Fitting a minibinder to leucyl/phenylalanyl-tRNA--protein transferase

How do you grip a surface that is oily in one place and charged right beside it? That is the problem at this site on the bacterial leucyl/phenylalanyl-tRNA--protein transferase, where leucine, methionine and phenylalanine sit among glutamates, arginines and exposed loop backbone. Any group that a binder covers here must give up its water, so it matters what the binder offers in exchange.

Here is the target: MRLTPELLLRAYALGIFPMAESRDDPEVHWIDPELRGILPLDQFHLPRKLKRLIRQGRFRVTCNRDFPGVIRACAERRDSRPETWINETIEQLYSELHRMGFAHSVETWLDDPDGGPPRLVGGLYGVALGSAFFGESMFSHERDASKVALAFLVFLLRKGGFQLLDTQFTTPHLRQFGAVDVPRDHYKALLSRSLMASAVLPEGLTAEELAAALDGLPGEG

And here is our starting binder, a helical protein of 65 residues: MSDLQFLRIILQNALIQVRSNESDNEYLKEFAERLLDEAKSYGDDSGMAEMLEEIIEKIEEILEE

Predicted complex (target, then binder):
């Protein structure tokens, strides 16, 4: 089956998602799992070490600045995980969705101490539809870079009025931030409500907004 | 979810993107035109084609500015 922007958006709206059989196979399988991973935006947990790292400003974070760089880095990150198999066809599809305003990226950068161009060291991308955000993949070339991107995504989603952050599945990595599995029927009820509301992913956070978001988080776990 | 609800959700998102000027409006217009053709193929008289035409007109207005 050929995957088109229309088919993919329709699948997300139905609560299903594609997974490739292998990295070289353009065929996908549609997954409707009994347990679906989400990250509750009002129960996001950020460890003290990471909160301090963000306050120190080691990483600069942007949104939608280098979507091609983010998705390519995610595609080259072919470790042991088949959660998504990002081939050239998938990259092209999500790049099209990005140009249409449905797919977004969050980038983490390290500044060059000598004033050269900053280096892309982590990031994530996903799809926004209604007030739901479907997290697709992330990568990290420096320790904690993807975790910083995830924290910024959560802050942007909260600022933008989003109700649902979908992670497909949970992992031990995501559970440290408050990700949970919910039953399929519960997930589809959340999704239906989220799709009927509108939200806009903001272009970024001011320094005051970031500080307020960090101060408003529950204690560390 | 019905086909009409899906198209309405997409139209609402398209309006947001056009007004935000954060998308490639030409690609979004082409996508909206494909959705219009799909709506017409259903023989639908619910006003969906009119809604899609309004989005296309809004995109054209923004591109002229």
């Amino acid at each position: 089956m050929r995957l088109t922007p229309e088919l993919l958006l329709r699948a997300y709206a139905l609560g299903i998602f594609p997974m490739a059989e292998s990295r070289d196979d353009p065929e996908v399988h549609w997954i409707d799992p009994e347990l679906r991973g989400i990250l509750p935006l009002d129960q996001f947990h950020l460890p003290r070490k990471l909160k301090r790292l963000i306050r120190q400003g080691r990483f600069r974070v942007t949104c939608n600045r280098d979507f091609p760089g983010v998705i390519r880095a995610c595609a080259e990150r072919r470790d042991s995980r088949p959660e998504t198999w990002i081939n050239e066809t998938i990259e092209q599809l999500y790049s099209e969705l990005h140009r249409m305003g449905f797919a977004h990226s969050v980038e983490t950068w390290l500044d060059d101490p000598d004033g050269g161009p900053p280096r892309l060291v982590g990031g994530l991308y996903g799809v926004a539809l209604g007030s739901a955000f479907f997290g697709e993949s992330m990568f990290s070339h420096e320790r904690d870079a993807s975790k910083v991107a995830l924290a910024f995504l959560v802050f942007l989603l909260r600022k933008g009025g989003f109700q649902l952050l979908d992670t497909q599945f949970t992992t031990p990595h995501l559970r440290q931030f408050g990700a949970v599995d919910v039953p399929r029927d519960h997930y589809k009820a959340l999704l239906s409500r989220s799709l009927m509301a509108s939200a806009v992913l903001p272009e970024g956070l001011t320094a005051e907004e970031l500080a307020a978001a960090l101060d408003g988080l529950p204690g560390e776990g | 979810m019905s086909d009409l609800q899906f198209l309405r959700i997409i139209l609402q998102n398209a309006l947001i993107q056009v007004r935000s000027n954060e998308s490639d409006n030409e690609y979004l217009k082409e996508f909206a035109e494909r959705l219009l053709d799909e709506a017409k193929s259903y023989g639908d008289d619910s006003g969906m084609a009119e809604m899609l035409e309004e989005i296309i007109e809004k995109i054209e207005e923004i591109l002229e500015e």

Every structure and every change in binding that follows is computed, and none is measured. At the outset, the model cannot place the binder on the target with confidence. Each step makes one or more swaps in the best sequence so far, which we'll call the working design.

We begin in the binder's first helix. With F6Y and I16L, the predicted affinity for the target stays about where it was. One swap adds a hydroxyl to a ring and the other moves a branch along a side chain. The binder has no reliable placement before or after, so there are no contacts to interpret, and we keep the starting sequence.

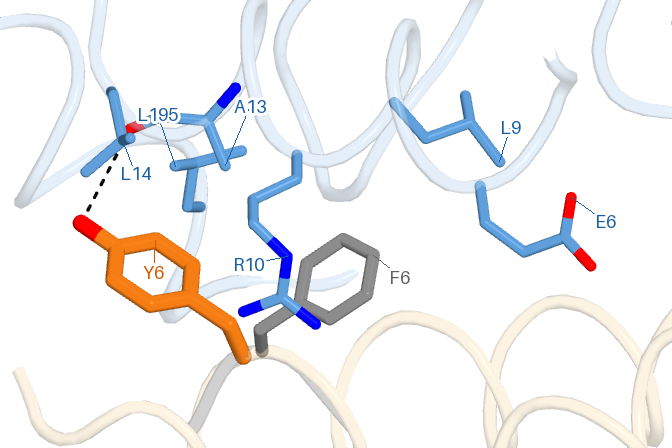
Binder swap F6Y near target E6, L9, R10 and A13, with the old side chain in gray, the new one in orange and target residues in blue. In every panel, a dashed line is a polar contact in that particular model; a bond that most other predictions lack is treated as absent in the text.

Next is Q17L, in the same helix, and the model judges it favorable. We now have a pose to read, with the leucine lying against the target's loop residues G101 and F102. A nonpolar side chain plausibly helps by covering that patch, though we have no dependable picture of the glutamine for comparison. L17 enters the working design.

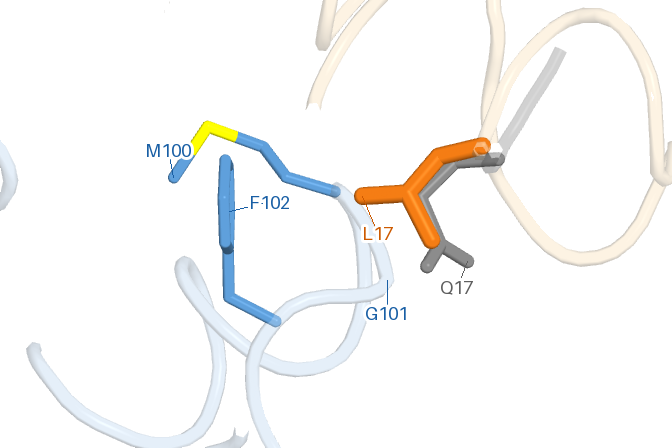
Binder swap Q17L beside target M100, G101 and F102.

Now take N13Q with L17N, which presumably make a binder superior to the working design. The binder's N13 already hydrogen-bonds to the backbone of target G130. Glutamine, one carbon longer, keeps that bond and also reaches target F102 and L129. N17 stays against target G101 and adds hydrogen bonds to the backbone of M100 and G101, while binder I9 and I10 settle onto target L129 and F102, respectively. Amides are natural partners for exposed backbone, but we cannot divide the credit. Both swaps stay.

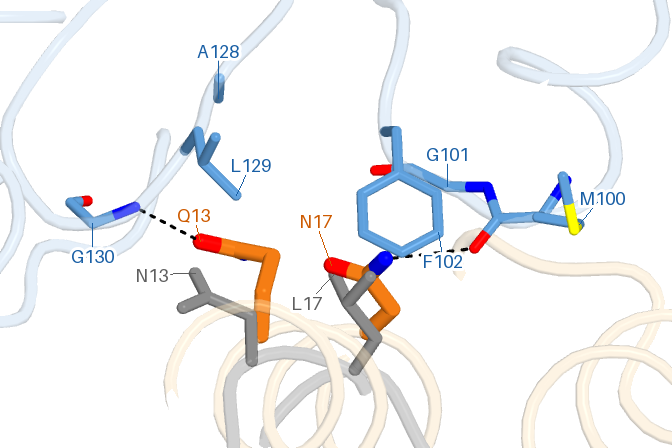
Binder swaps N13Q and L17N among target M100, G101, F102, L129 and G130.

We cross to the second helix for F31L, and per the model, binding moves downward. The phenylalanine spans target E6, L9, M100 and F102, whereas leucine no longer reaches L9. Binder D24 also loses its salt bridge to target R99, and binder Y27 lets go of target E96. The larger ring seems to be needed to bridge this patch, so we keep F31.

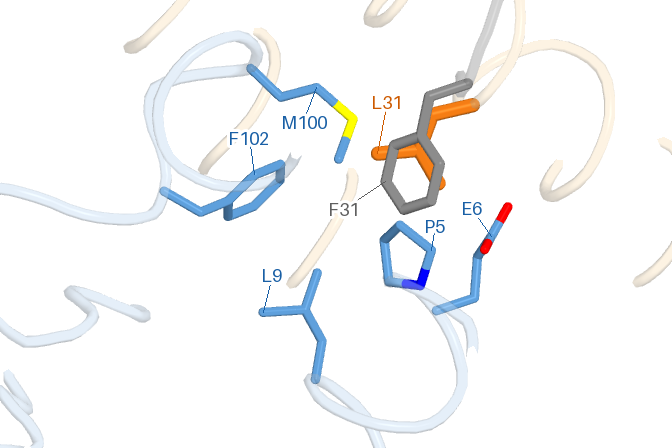
Binder swap F31L facing target E6, L9, M100 and F102.

Back in the first helix, Q13W sharply reduces predicted binding. The glutamine fits against target F102 and L129 while bonding to the G130 backbone; with tryptophan, the binder has no trustworthy pose at all. A bulky, rigid ring probably cannot fit where the slender amide does. Q13 remains.

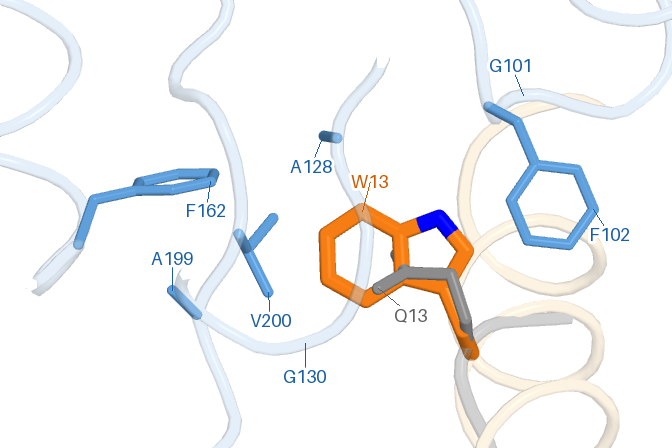
Binder swap Q13W near target G101, F102, A128 and G130.

With Y27R and E38S, both in the second helix, the computed affinity is essentially unchanged. The tyrosine hydrogen-bonds to target E96 and rests on R99 and M100. Arginine forms a salt bridge with E96, but brings its positive charge close to R99. Serine gives up position 38's salt bridge to target R10, and the bridges from binder D24 to target R99 and binder R34 to target E6 also go. Gains may offset losses, or these exposed charge pairs may be worth little. Neither swap is kept.

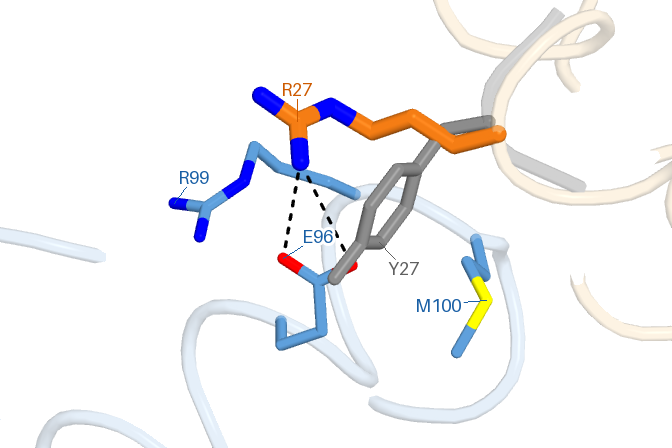
Binder swap Y27R beside target E96, R99 and M100.

At the same position, Y27V has no appreciable predicted effect. Valine touches only target M100, giving up the tyrosine's contacts with E96 and R99, and binder D24 again loses its salt bridge. This suggests that neither that bridge nor the tyrosine's hydrogen bond is essential. The working design stays as it is.

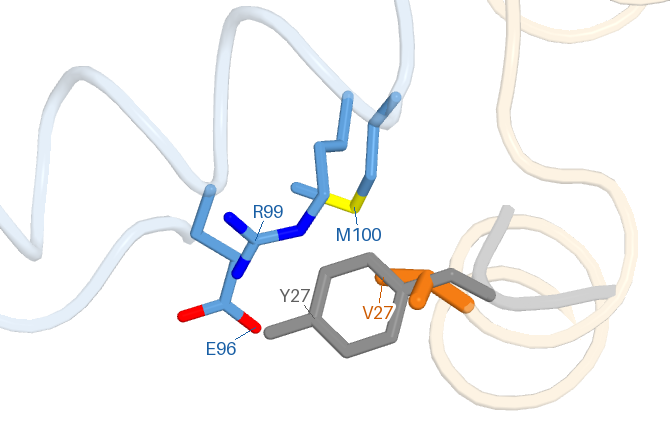
Binder swap Y27V near target E96, R99 and M100.

I9V, in the first helix, is expected to leave the binder on par with the working design. Valine is a carbon shorter, yet it meets the same target leucines, L129 and L195, and binder M1 picks up a contact with L195. Either branched hydrocarbon appears to serve, and we stay with I9.

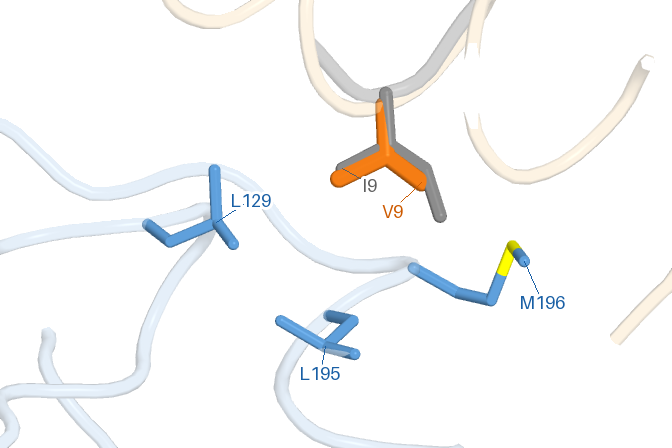
Binder swap I9V facing target L129, L195 and M196.

After Y27K, modelled binding moves neither up nor down to speak of. Lysine keeps the contact with target M100, loses the bond to E96 and puts a positive charge near R99, while binder L28 slips off M100. With ring, branch and charge all faring alike, position 27 looks permissive. We leave the tyrosine in place.

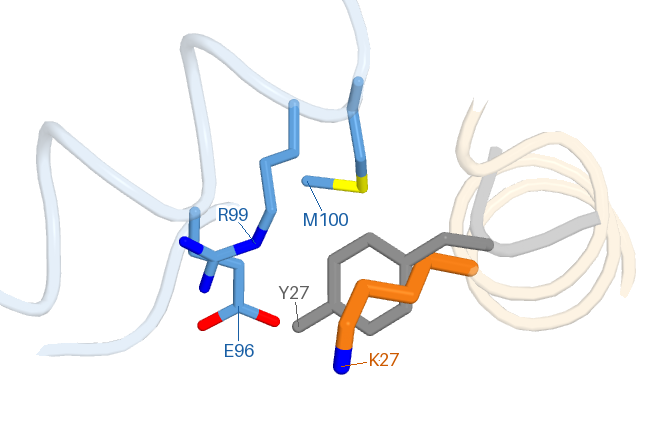
Binder swap Y27K alongside target E96, R99 and M100.

Now to the loop between the binder's first two helices, where E22I boosts predicted binding. The glutamate only grazes target N64, H98, G101, H104 and E203, whereas isoleucine rests against G101. A likely reading is that we remove a charge with no good partner, close to the acidic E203, and gain some nonpolar contact. I22 is carried forward.

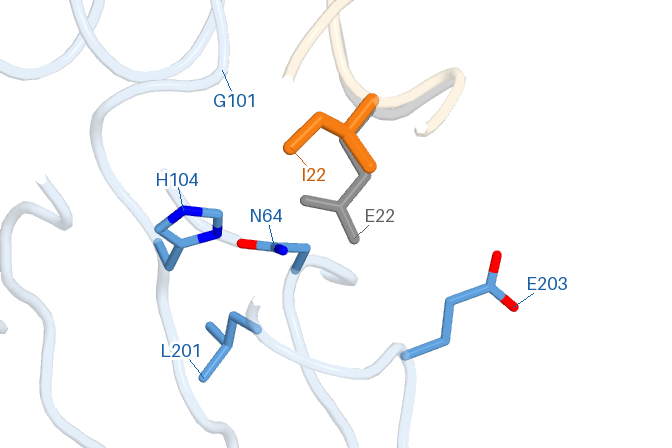
Binder swap E22I among target N64, G101, H104 and E203.

With I16L and L28F, one in each of those helices, the predicted affinity falls steeply. Position 16 goes from brushing target V200 to sitting against it. Binder L28, however, touches both M100 and F102 on the target, and phenylalanine retains only M100. Binder I10 also comes off F102, and D24 loses its salt bridge. I suspect the ring crowds the area around F102, but our earlier I16L had no readable pose and cannot clear that swap. Both are dropped.

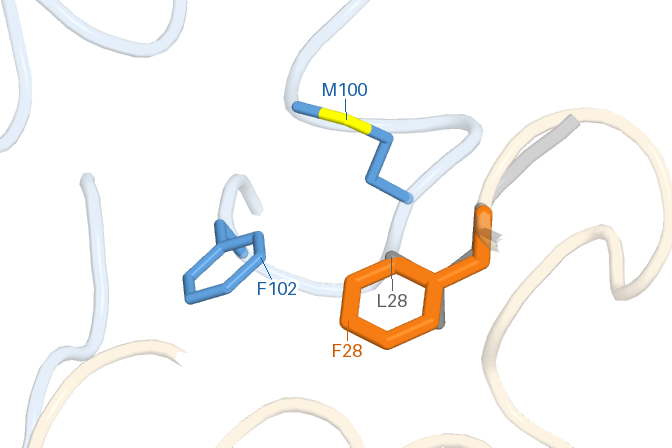
Binder swap L28F next to target M100 and F102.

Further along the second helix, L35M comes out as favorable in the model. Leucine and methionine both lie against target E6, and the one new contact is far away, between binder M1 and target A13. A flexible, unbranched chain may sit more comfortably here, but the contacts do not really explain the gain. M35 joins the working design.

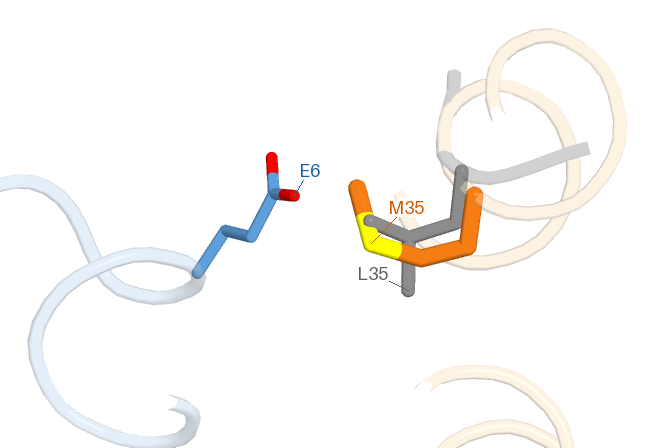
Binder swap L35M beside target E6.

Q12R, in the first helix, presumably makes the binder inferior to the working design. The glutamine has no lasting contact with the target. Arginine hydrogen-bonds to target S198 and to the backbone of L195 and M196, while binder L28 loses touch with target F102. Perhaps the new bonds fail to repay the cost of stripping water from a charge and pinning a long side chain. We keep Q12.

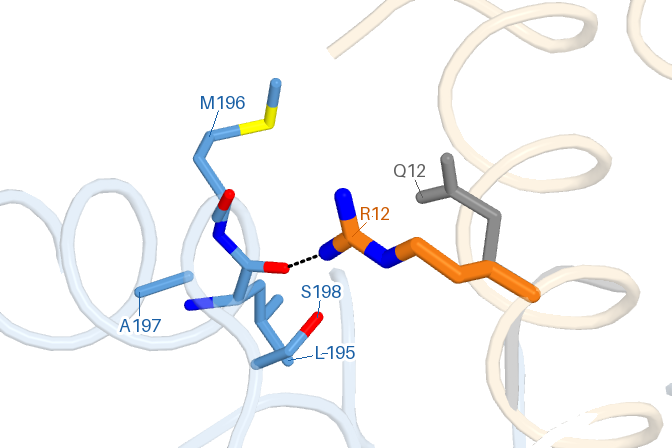
Binder swap Q12R near target L195, M196 and S198.

We return to the loop for S23W with D24Y, and computed binding moves far downward. Tryptophan trades the serine's contact with target M100 for N64, H98, G101 and H104. The aspartate holds target R99 through packing, a salt bridge and a backbone-to-backbone hydrogen bond, and tyrosine keeps none of this. Binder I22, Y27 and L28 lose contacts too, though binder R34 gains a salt bridge to target E6. The rings together appear to unseat the loop, and we discard both without knowing which matters more.

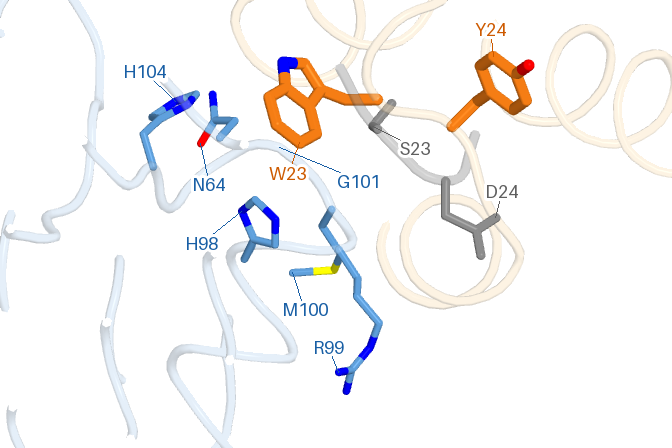
Binder swaps S23W and D24Y near target N64, H98, R99, M100, G101 and H104.

In this binder, F31L paired with E38R greatly reduces predicted binding. Leucine again falls short of target L9, and binder D24, Y27 and L28 each lose a contact. Position 38 gives up its salt bridge to target R10, and the arginine finds no steady partner, although binder R34 pairs with target E6. F31L alone was unfavorable in an earlier working design, so it probably contributes, and E38R may deepen the loss. Neither is retained.

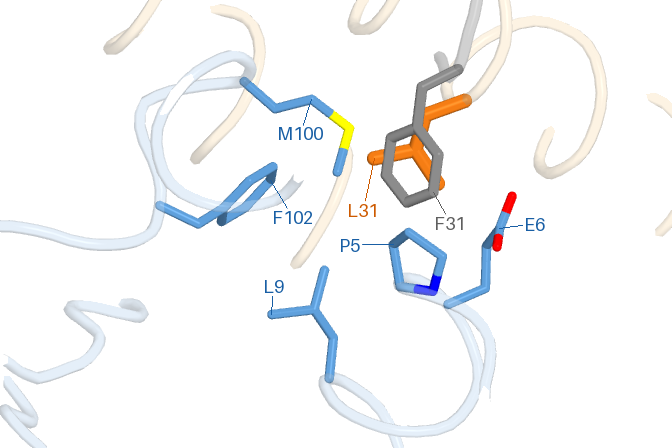
Binder swap F31L against target E6, L9, M100 and F102.

With I9P, the expected affinity falls. Proline keeps the contact with target L195 but loses L129, both of which valine preserved. It also lacks the backbone NH that a helix uses, and the neighboring contacts rearrange: binder M1 leaves target A13, D3 loses its salt bridge to target R10, and F6 shifts from target L9 to L14. That suggests a distorted first helix, and I9 stays.

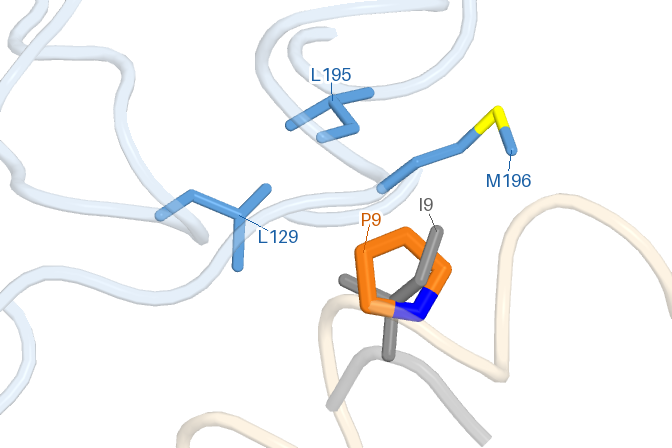
Binder swap I9P facing target L129, L195 and M196.

Now consider L7Y in the first helix with S23T in the loop, a pair predicted to be favorable. Leucine scarcely reaches target R10, whereas tyrosine hydrogen-bonds to both E6 and R10. Threonine lies on target M100, as serine does. Meanwhile binder I22 moves from target G101 to N64, L28 leaves target F102, and E38 loses its bridge to R10. The tyrosine's bonds are a tempting explanation, but neither swap is tested alone. We keep both.

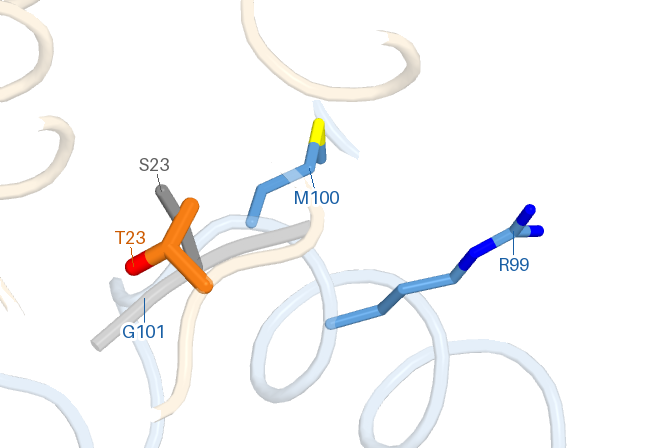
Binder swap S23T beside target R99, M100 and G101.

That gives us the best design overall: MSDLQFYRIILQQALINVRSNITDNEYLKEFAERMLDEAKSYGDDSGMAEMLEEIIEKIEEILEE

Relative to the start, it carries L7Y, N13Q, Q17N, E22I, S23T and L35M. Its predicted binding is far better, and the model now places it on the target with confidence.

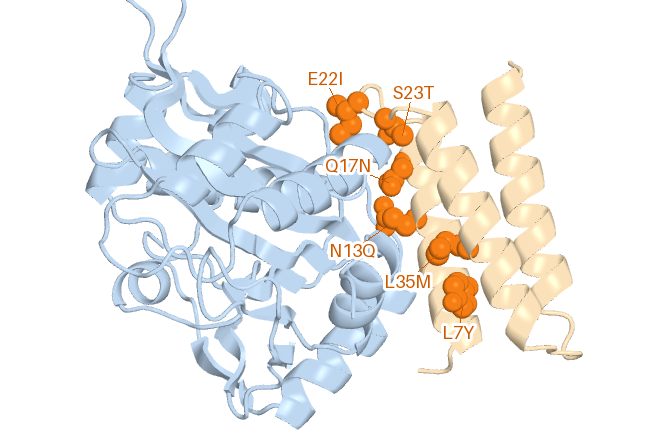
The final complex, with the target in pale blue, the binder in pale orange and the side chains that differ from the start as orange spheres.

So what does this target want? The predictions favor a nonpolar center, with the binder's F31 ring spanning target L9, M100 and F102, a branched hydrocarbon at position 9 against target L129, and binder F6, I10 and L28 packed around them. Alongside, they favor slim amides at binder positions 13 and 17 that bond to the target's backbone at G130, M100 and G101.

In the binder's loop, the predictions favor isoleucine over glutamate at 22, a small side chain at 23, and keeping D24 against target R99. Near target E6 and R10, they favor methionine at 35 and, with the credit shared with T23, a hydrogen-bonding tyrosine at 7. Position 27 tolerates varied chemistry.

They disfavor shrinking F31 to leucine, putting tryptophan at 13 or proline at 9, and adding arginine at 12, for all its hydrogen bonds. Rings at 23, 24 and 28 and arginine at 38 are also suspect, though each is seen only alongside another swap. Throughout, how well a side chain fits seems a better guide to predicted binding than how many contacts it makes.